The site on this ubiquitin-like protein from a bdelloid rotifer poses a problem of mixed chemistry. A helix sets a leucine among acidic and amide side chains, a strand beside it offers backbone hydrogen bonds, and a further patch combines methionine with charged residues. A binder, here a nanobody, has to cover the greasy parts while still satisfying their polar neighbours.

Target sequence: MTSIPVSIKHGGTTYHMHLDNQSDISKSEQFNLIANHIHIPSDRLKLIYKGKRYTKDNWHDLSLISNMNFLSIGEQNEDETNIDTKDIECIMHQLKVDRNTAVRALKLHPNTIDAILYLGNK

Starting nanobody: DVQLVESGGGLVQAGGSLRLSCAASGFTLSDYYMYWGRQAPGKGREWVSGIAGKSGLKAYASSVKGRFTISRDNAKNTLYLQMNNLKPEDTALYYCVKEVNGPGEEYNPDEPADYWGQGTQVTVSS

Structure prediction before any mutation:
């Protein structure tokens, strides 16, 4: 099974991965594994290679080869692992902000009241 | 209800091997993108290896390529991570992760993007 090393740059972070290449693999599944690795939903992910923009809709046009370097565009989902879901949902509902905004505020201000005050002063 | 139960962690000396298991329930594992993540003390989560839905396409972070192997048994609805040549920097709590949306489903920013299991601790001594 051939392994294809690629890199994906998003903001200040570069992600390095190897994709196994199987003869019957759907191109859409390659795109989704990249999206999964860099935490950007596939319907929002754009990958830039040599000035061309690839989305889930045209990824099939790309012949993936070793050592391709991509720039990625799209909002990443925030890591919620150490954050109480009830606090996230409280902030979302009270302040009408999206999930990522609530999570980012709780990362900066783990106390829910402080996170609400932080977001409300914007 | 989606449930993910990891097992197989433990204490191992550098150079050793472990095999992690993730028993999934409440969904068909092969319909979704699944991955292993890990979180070392005081650090954010790190993506380790993923496996695509129906096709079984596999991907690995460069830090584990050649040492770790992701696999699944669809009949048992179980995801595996074979970890060989373990290093102290592999010490972490390892999570099995299910992407919330299946193929073709629309992203909903008001919902969690993925579900994590409780994790299984892997400790590699030097």
């Amino acid at each position: 099974m051939t392994s294809i090393p690629v890199s994906i740059k998003h903001g200040g972070t570069t992600y390095h991965m190897h994709l196994d290449n199987q003869s019957d693999i759907s191109k859409s599944e390659q795109f989704n594994l990249i999206a999964n690795h860099i935490h950007i939903p596939s319907d929002r992910l754009k990958l830039i290679y040599k000035g061309k923009r690839y989305t889930k809709d045209n990824w099939h046009d790309l012949s993936l080869i070793s050592n391709m370097n991509f720039l990625s565009i799209g909002e990443q989902n925030e890591d919620e692992t150490n954050i109480d879901t009830k606090d996230i949902e409280c902030i979302m509902h009270q302040l009408k902000v999206d999930r990522n905004t609530a999570v980012r505020a709780l990362k900066l201000h783990p106390n829910t009241i402080d996170a609400i005050l932080y977001l409300g002063n914007k | 209800d989606v449930q993910l139960v990891e097992s197989g962690g433990g204490l191992v000396q550098a150079g050793g091997s472990l095999r992690l298991s993730c028993a999934a329930s409440g969904f068909t594992l092969s319909d979704y993108y699944m991955y292993w993540g890990r979180q070392a003390p005081g650090k954010g989560r790190e993506w380790v290896s993923g496996i695509a839905g129906k096709s079984g396409l596999k991907a690995y972070a460069s830090s584990v390529k050649g040492r770790f192997t992701i696999s699944r048994d669809n009949a048992k609805n179980t995801l595996y991570l074979q970890m060989n040549n373990l290093k102290p920097e592999d010490t972490a709590l390892y999570y099995c992760v299910k992407e919330v949306n299946g193929p073709g489903e629309e992203y909903n920013p008001d919902e969690p993007a993925d579900y994590w299991g409780q994790g299984t601790q892997v400790t590699v001594s030097s």

The structures and binding effects that follow may be plausible, but all are computed and none measured. Numbering runs sequentially along each chain, with no antibody scheme.

At the start, the nanobody's CDR1, CDR2 and nearby framework cover the target helix at E29, N32, L33 and N36. Binder K58, Y60 and S62 pair backbone to backbone with target D20, H18 and H16, while CDR3 reaches target R44, N77, M92 and R99. Each step mutates the best design so far, the parent.

The first step combines G50A in CDR2 with E99D in CDR3, where the old residues just brush target L33 and N36, respectively. Predicted binding is much weaker, and the variant cannot be placed reliably. Either an added methyl or a shortened acid could be responsible.

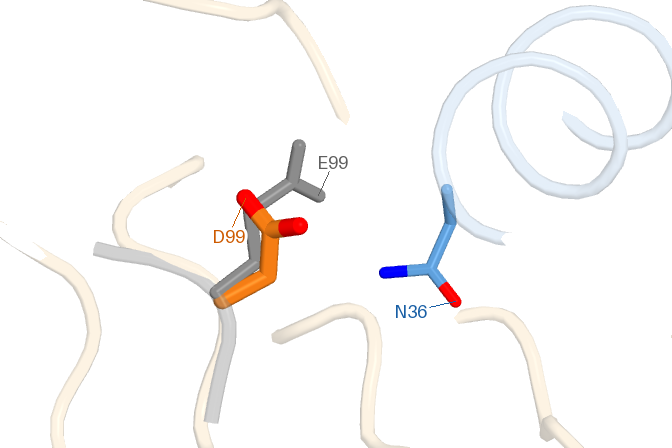
E99D laid onto the parent's pose near target N36, with the old side chain gray, the new one orange and target residues blue. Dashes in these pictures mark polar contacts in a single prediction; the description keeps to bonds found in a majority of the models.

L57I alters a CDR2 leucine that rests against target I25, Q30 and L33. The calculation strongly disfavors it and finds no dependable pose. Isoleucine is just as greasy, so its branching next to the backbone is the likely difficulty.

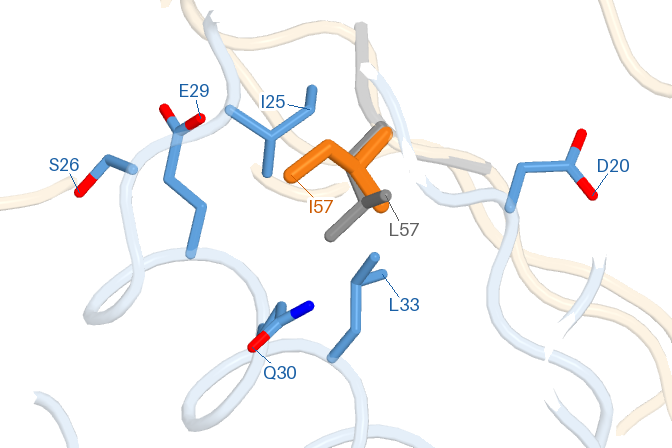
L57I laid onto the parent's pose, with target I25, Q30 and L33.

P109D replaces a CDR3 proline lying at the fringe of target R44 and R99. The variant comes out behind in the prediction. The aspartate only grazes target M92, D98 and R99, forming no salt bridge to make up for the rigidity probably lost with the ring.

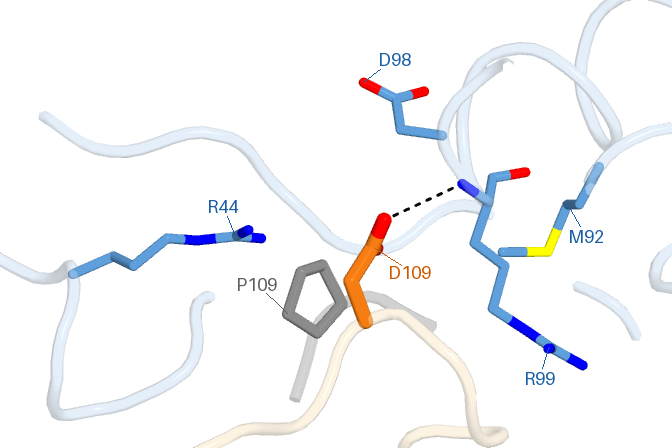
P109D with target R44, M92, D98 and R99.

The next step pairs K54E, at a CDR2 lysine skimming target E29, with D110P, at a CDR3 aspartate against target M92. The modelled interaction gets much weaker, and the binder's position becomes uncertain. An acid near E29 may be repelled, or proline may distort CDR3; the pair cannot tell us which.

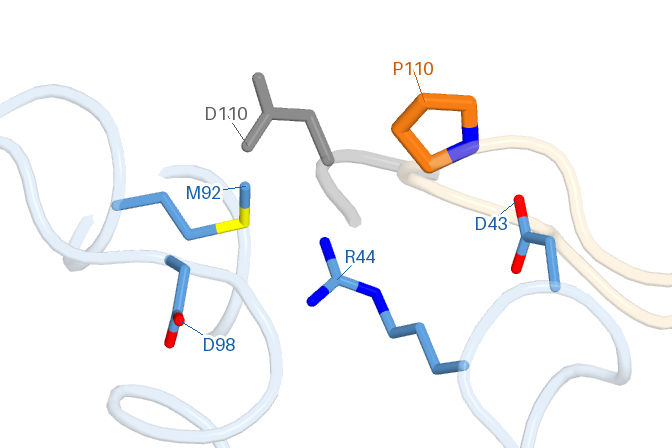
D110P laid onto the parent's pose, with target D43, R44, M92 and D98.

L57W returns to the leucine over target I25, Q30 and L33. This is a far poorer predicted binder, without a trustworthy pose. Taken with isoleucine, it suggests a niche that selects for shape, with little room for an indole.

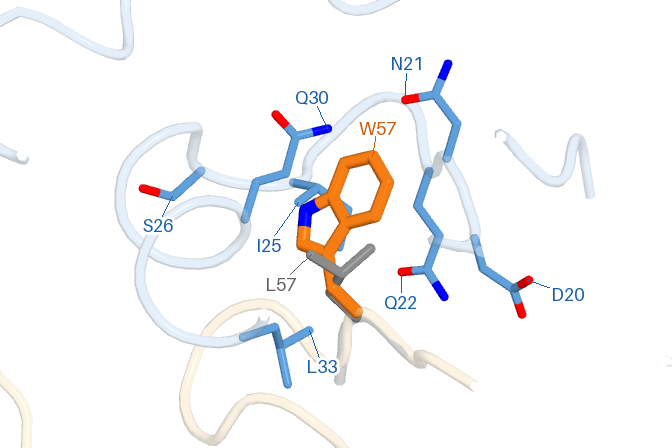
L57W laid onto the parent's pose, with target I25, S26, Q30 and L33.

K58Y changes a CDR2 residue that leans on target D20 and shares a backbone hydrogen bond with it. Predicted binding falls sharply, and no placement is convincing. Tyrosine could in principle keep that bond, so I suspect its bulk or the loss of positive charge near D20.

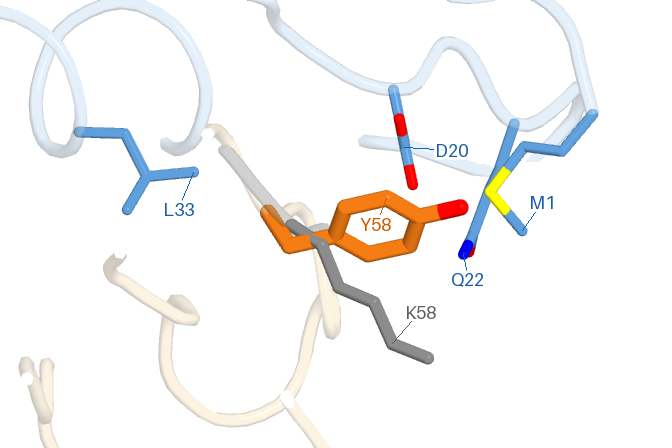
K58Y laid onto the parent's pose, with target D20, Q22 and L33.

A52K lengthens a CDR2 alanine tucked against target E29 and L33. It comes out far behind in the prediction, with no settled pose. Although lysine complements E29 in charge, there is probably too little space for it against the helix.

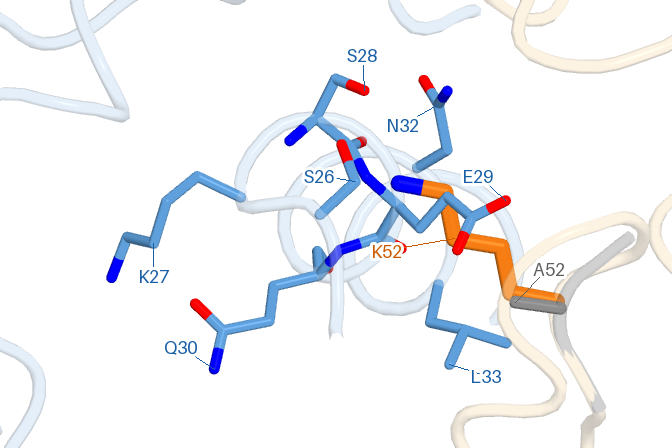
A52K laid onto the parent's pose, with target E29, N32 and L33.

P109T revisits the proline near target R44 and R99. The calculation disfavors it. Threonine keeps the same faint contacts, so these do not explain the loss; with both an acid and a neutral residue behind, proline's restraint on the loop is a reasonable guess.

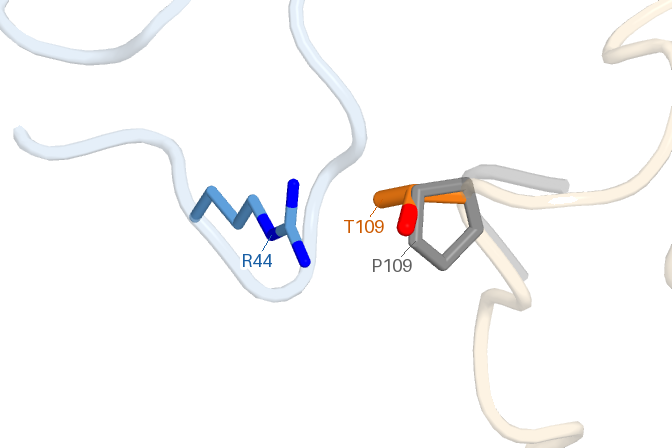
P109T beside target R44.

G50N mutates, on its own, the glycine that grazes target L33. The modelled interaction gets much weaker, and docking is unreliable. This position may have no room for a side chain, which would also fit the earlier pair containing G50A.

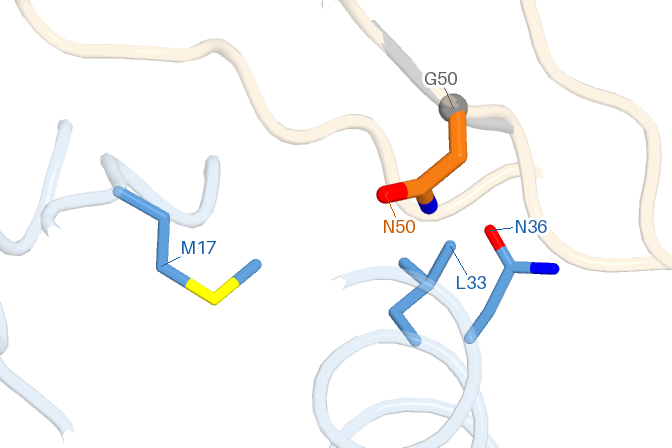
G50N laid onto the parent's pose, with target M17, L33 and N36.

G53P and D110Y come together, at a CDR2 glycine just reaching target E29 and the aspartate on target M92. The result is a much better predicted binder and becomes the parent. Y110 spreads over target M92, V97 and D98, while P53 still only brushes E29. Binder W47 and S62 gain contact with target M17, and A59 with L33, though the salt bridge from binder R45 to target D79 and the hydrogen bond from binder Y33 to target N32 go. An aromatic ring may suit this partly greasy patch, and proline may stiffen CDR2, but neither can be credited alone.

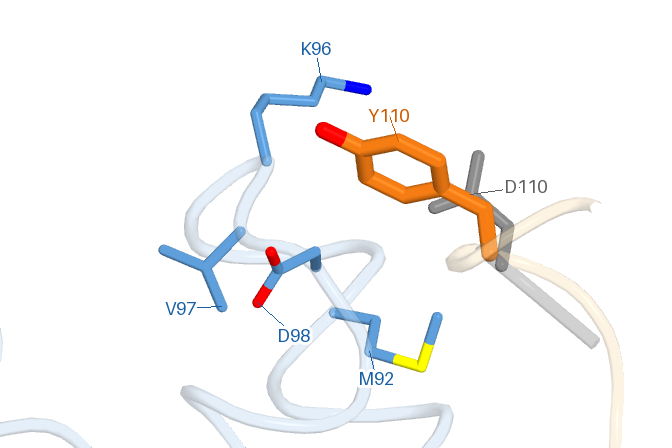
D110Y with target M92, K96, V97 and D98.

Y110A trims that ring from target M92, V97 and D98, together with D114E at a CDR3 aspartate grazing target N36. Predicted binding is about the same, and the parent stays. A110 makes a backbone hydrogen bond to target R99, replacing one from binder P109, and E114 lightly touches target N36 and H39. So the tyrosine seems dispensable, at least alongside E114.

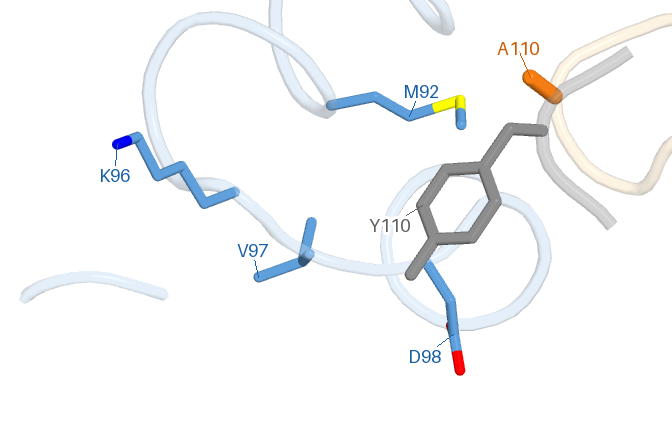
Y110A with target M92, K96, V97 and D98.

Y33F removes the hydroxyl from a CDR1 tyrosine lying on target E29, N32 and L33. The prediction is essentially level, so tyrosine is kept. Phenylalanine covers the same residues, suggesting that the ring does the work, although binder E99 loses a hydrogen bond it makes to target N32 in the parent.

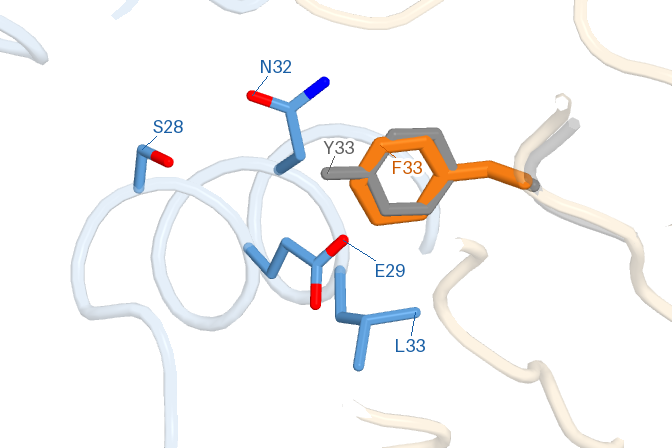
Y33F with target S28, E29, N32 and L33.

G50A now accompanies P112I, changing the glycine by target L33 and a CDR3 proline at the edge of target E89 and R99. The calculation strongly disfavors the pair and cannot orient it with confidence. Crowding at binder position 50 again fits, but losing the proline may contribute.

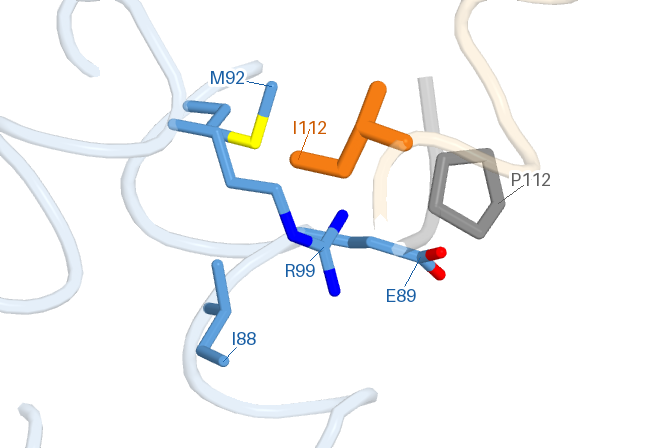
P112I laid onto the parent's pose, with target I88, E89, M92 and R99.

K54Y and S55Y alter CDR2 neighbours that both hydrogen-bond to target E29 through their backbones, with S55 also using its hydroxyl. Predicted binding is far weaker, and no credible pose emerges. Bulky rings probably disrupt this cradle for the carboxylate, though either could be to blame.

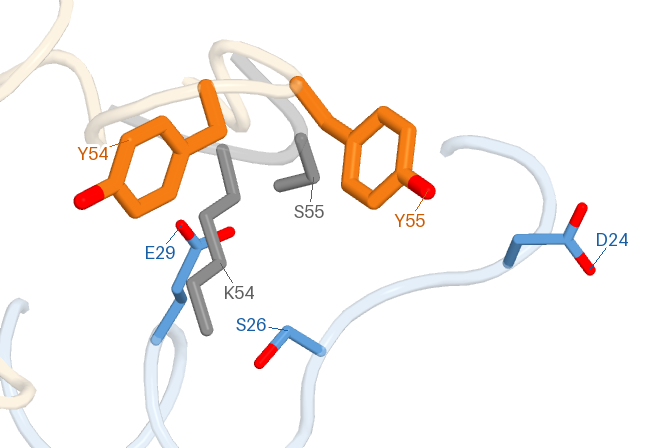
K54Y and S55Y laid onto the parent's pose, with target D24, S26 and E29.

Y33H with P53N changes the ring over target E29, N32 and L33 and the proline beside E29. The variant comes out far behind in the prediction. It docks differently, with H33 against target L117, Y118 and N121, and N53 hydrogen-bonded to N121. A more polar ring or a looser loop may have undermined the original fit.

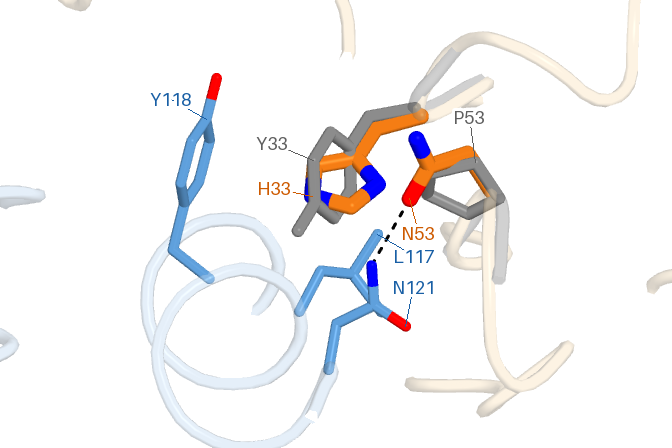
Y33H and P53N, with the old binder laid onto the new pose at target L117, Y118 and N121.

E99Q neutralizes the CDR3 glutamate that hydrogen-bonds to target N32. The modelled interaction gets stronger, and the mutation is carried forward. Q99 keeps the bond and binder Y35 gains contact with target L33, while binder Y107 loses its contact with target R44. An amide of equal reach plausibly serves N32 without the cost of burying a charge.

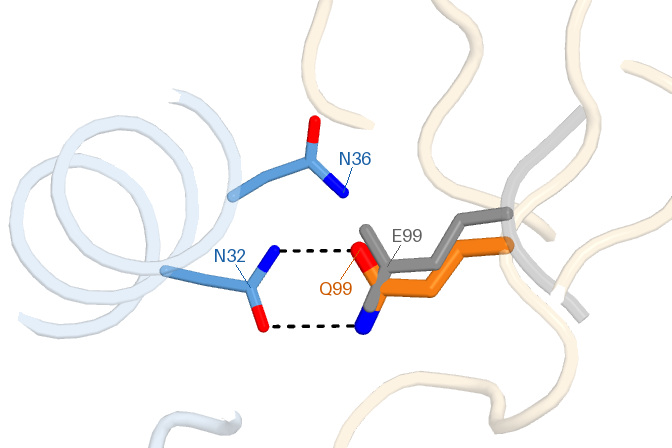
E99Q with target N32 and N36.

A113P changes a CDR3 alanine resting on target R99. The calculation favors it, and it joins the parent. P113 sits against target N77, and binder Y107, Y110 and P112 pick up contacts with target R44, M92 and R99, respectively. The proline probably holds the loop in a shape that seats its neighbours.

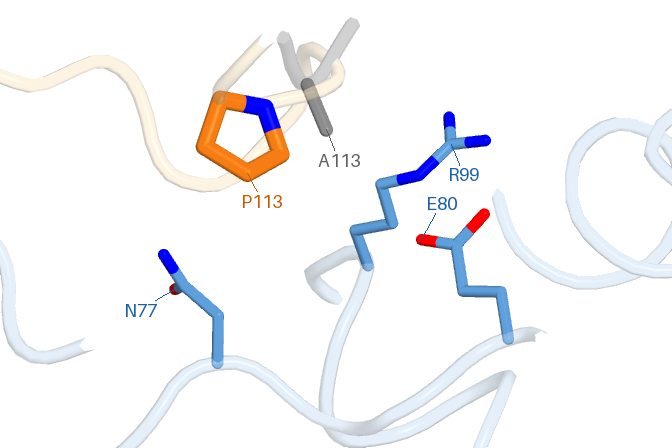
A113P with target N77, E80 and R99.

The best design therefore carries G53P, E99Q, D110Y and A113P. It is a much better predicted binder than the start, with a confidently modelled interface.

Final nanobody: DVQLVESGGGLVQAGGSLRLSCAASGFTLSDYYMYWGRQAPGKGREWVSGIAPKSGLKAYASSVKGRFTISRDNAKNTLYLQMNNLKPEDTALYYCVKQVNGPGEEYNPYEPPDYWGQGTQVTVSS

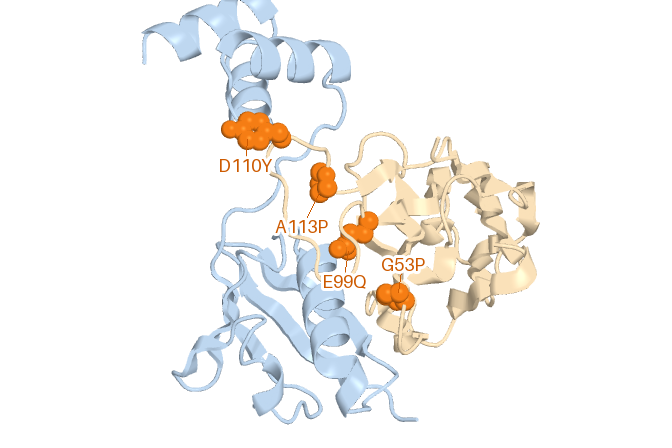
The whole final complex, with the target pale blue, the binder pale orange and side chains that differ from the start as orange spheres.

On the target helix, the predictions favor a close fit around L33 and polar partners for its neighbours. That means binder G50 and A52 kept small, leucine at 57, and tyrosine or phenylalanine at 33. Target E29 is held by binder K54 and S55, N32 by Y35 and the neutral Q99, and N36 by W47 and D114. Along the target strand, the favored design keeps the backbone pairing of binder K58, Y60 and S62, with K65 bridging to target D20.

In CDR3 the predictions favor prolines at 109 and 113, with Y107 against target P41, D43 and R44. Binder Y110 covers target M92, but its ring appears optional, and the separate worth of binder P53 is unresolved. What they chiefly disfavor is added bulk or altered branching where CDR2 meets the target, even when the new side chain offers a tempting charge or more greasy surface.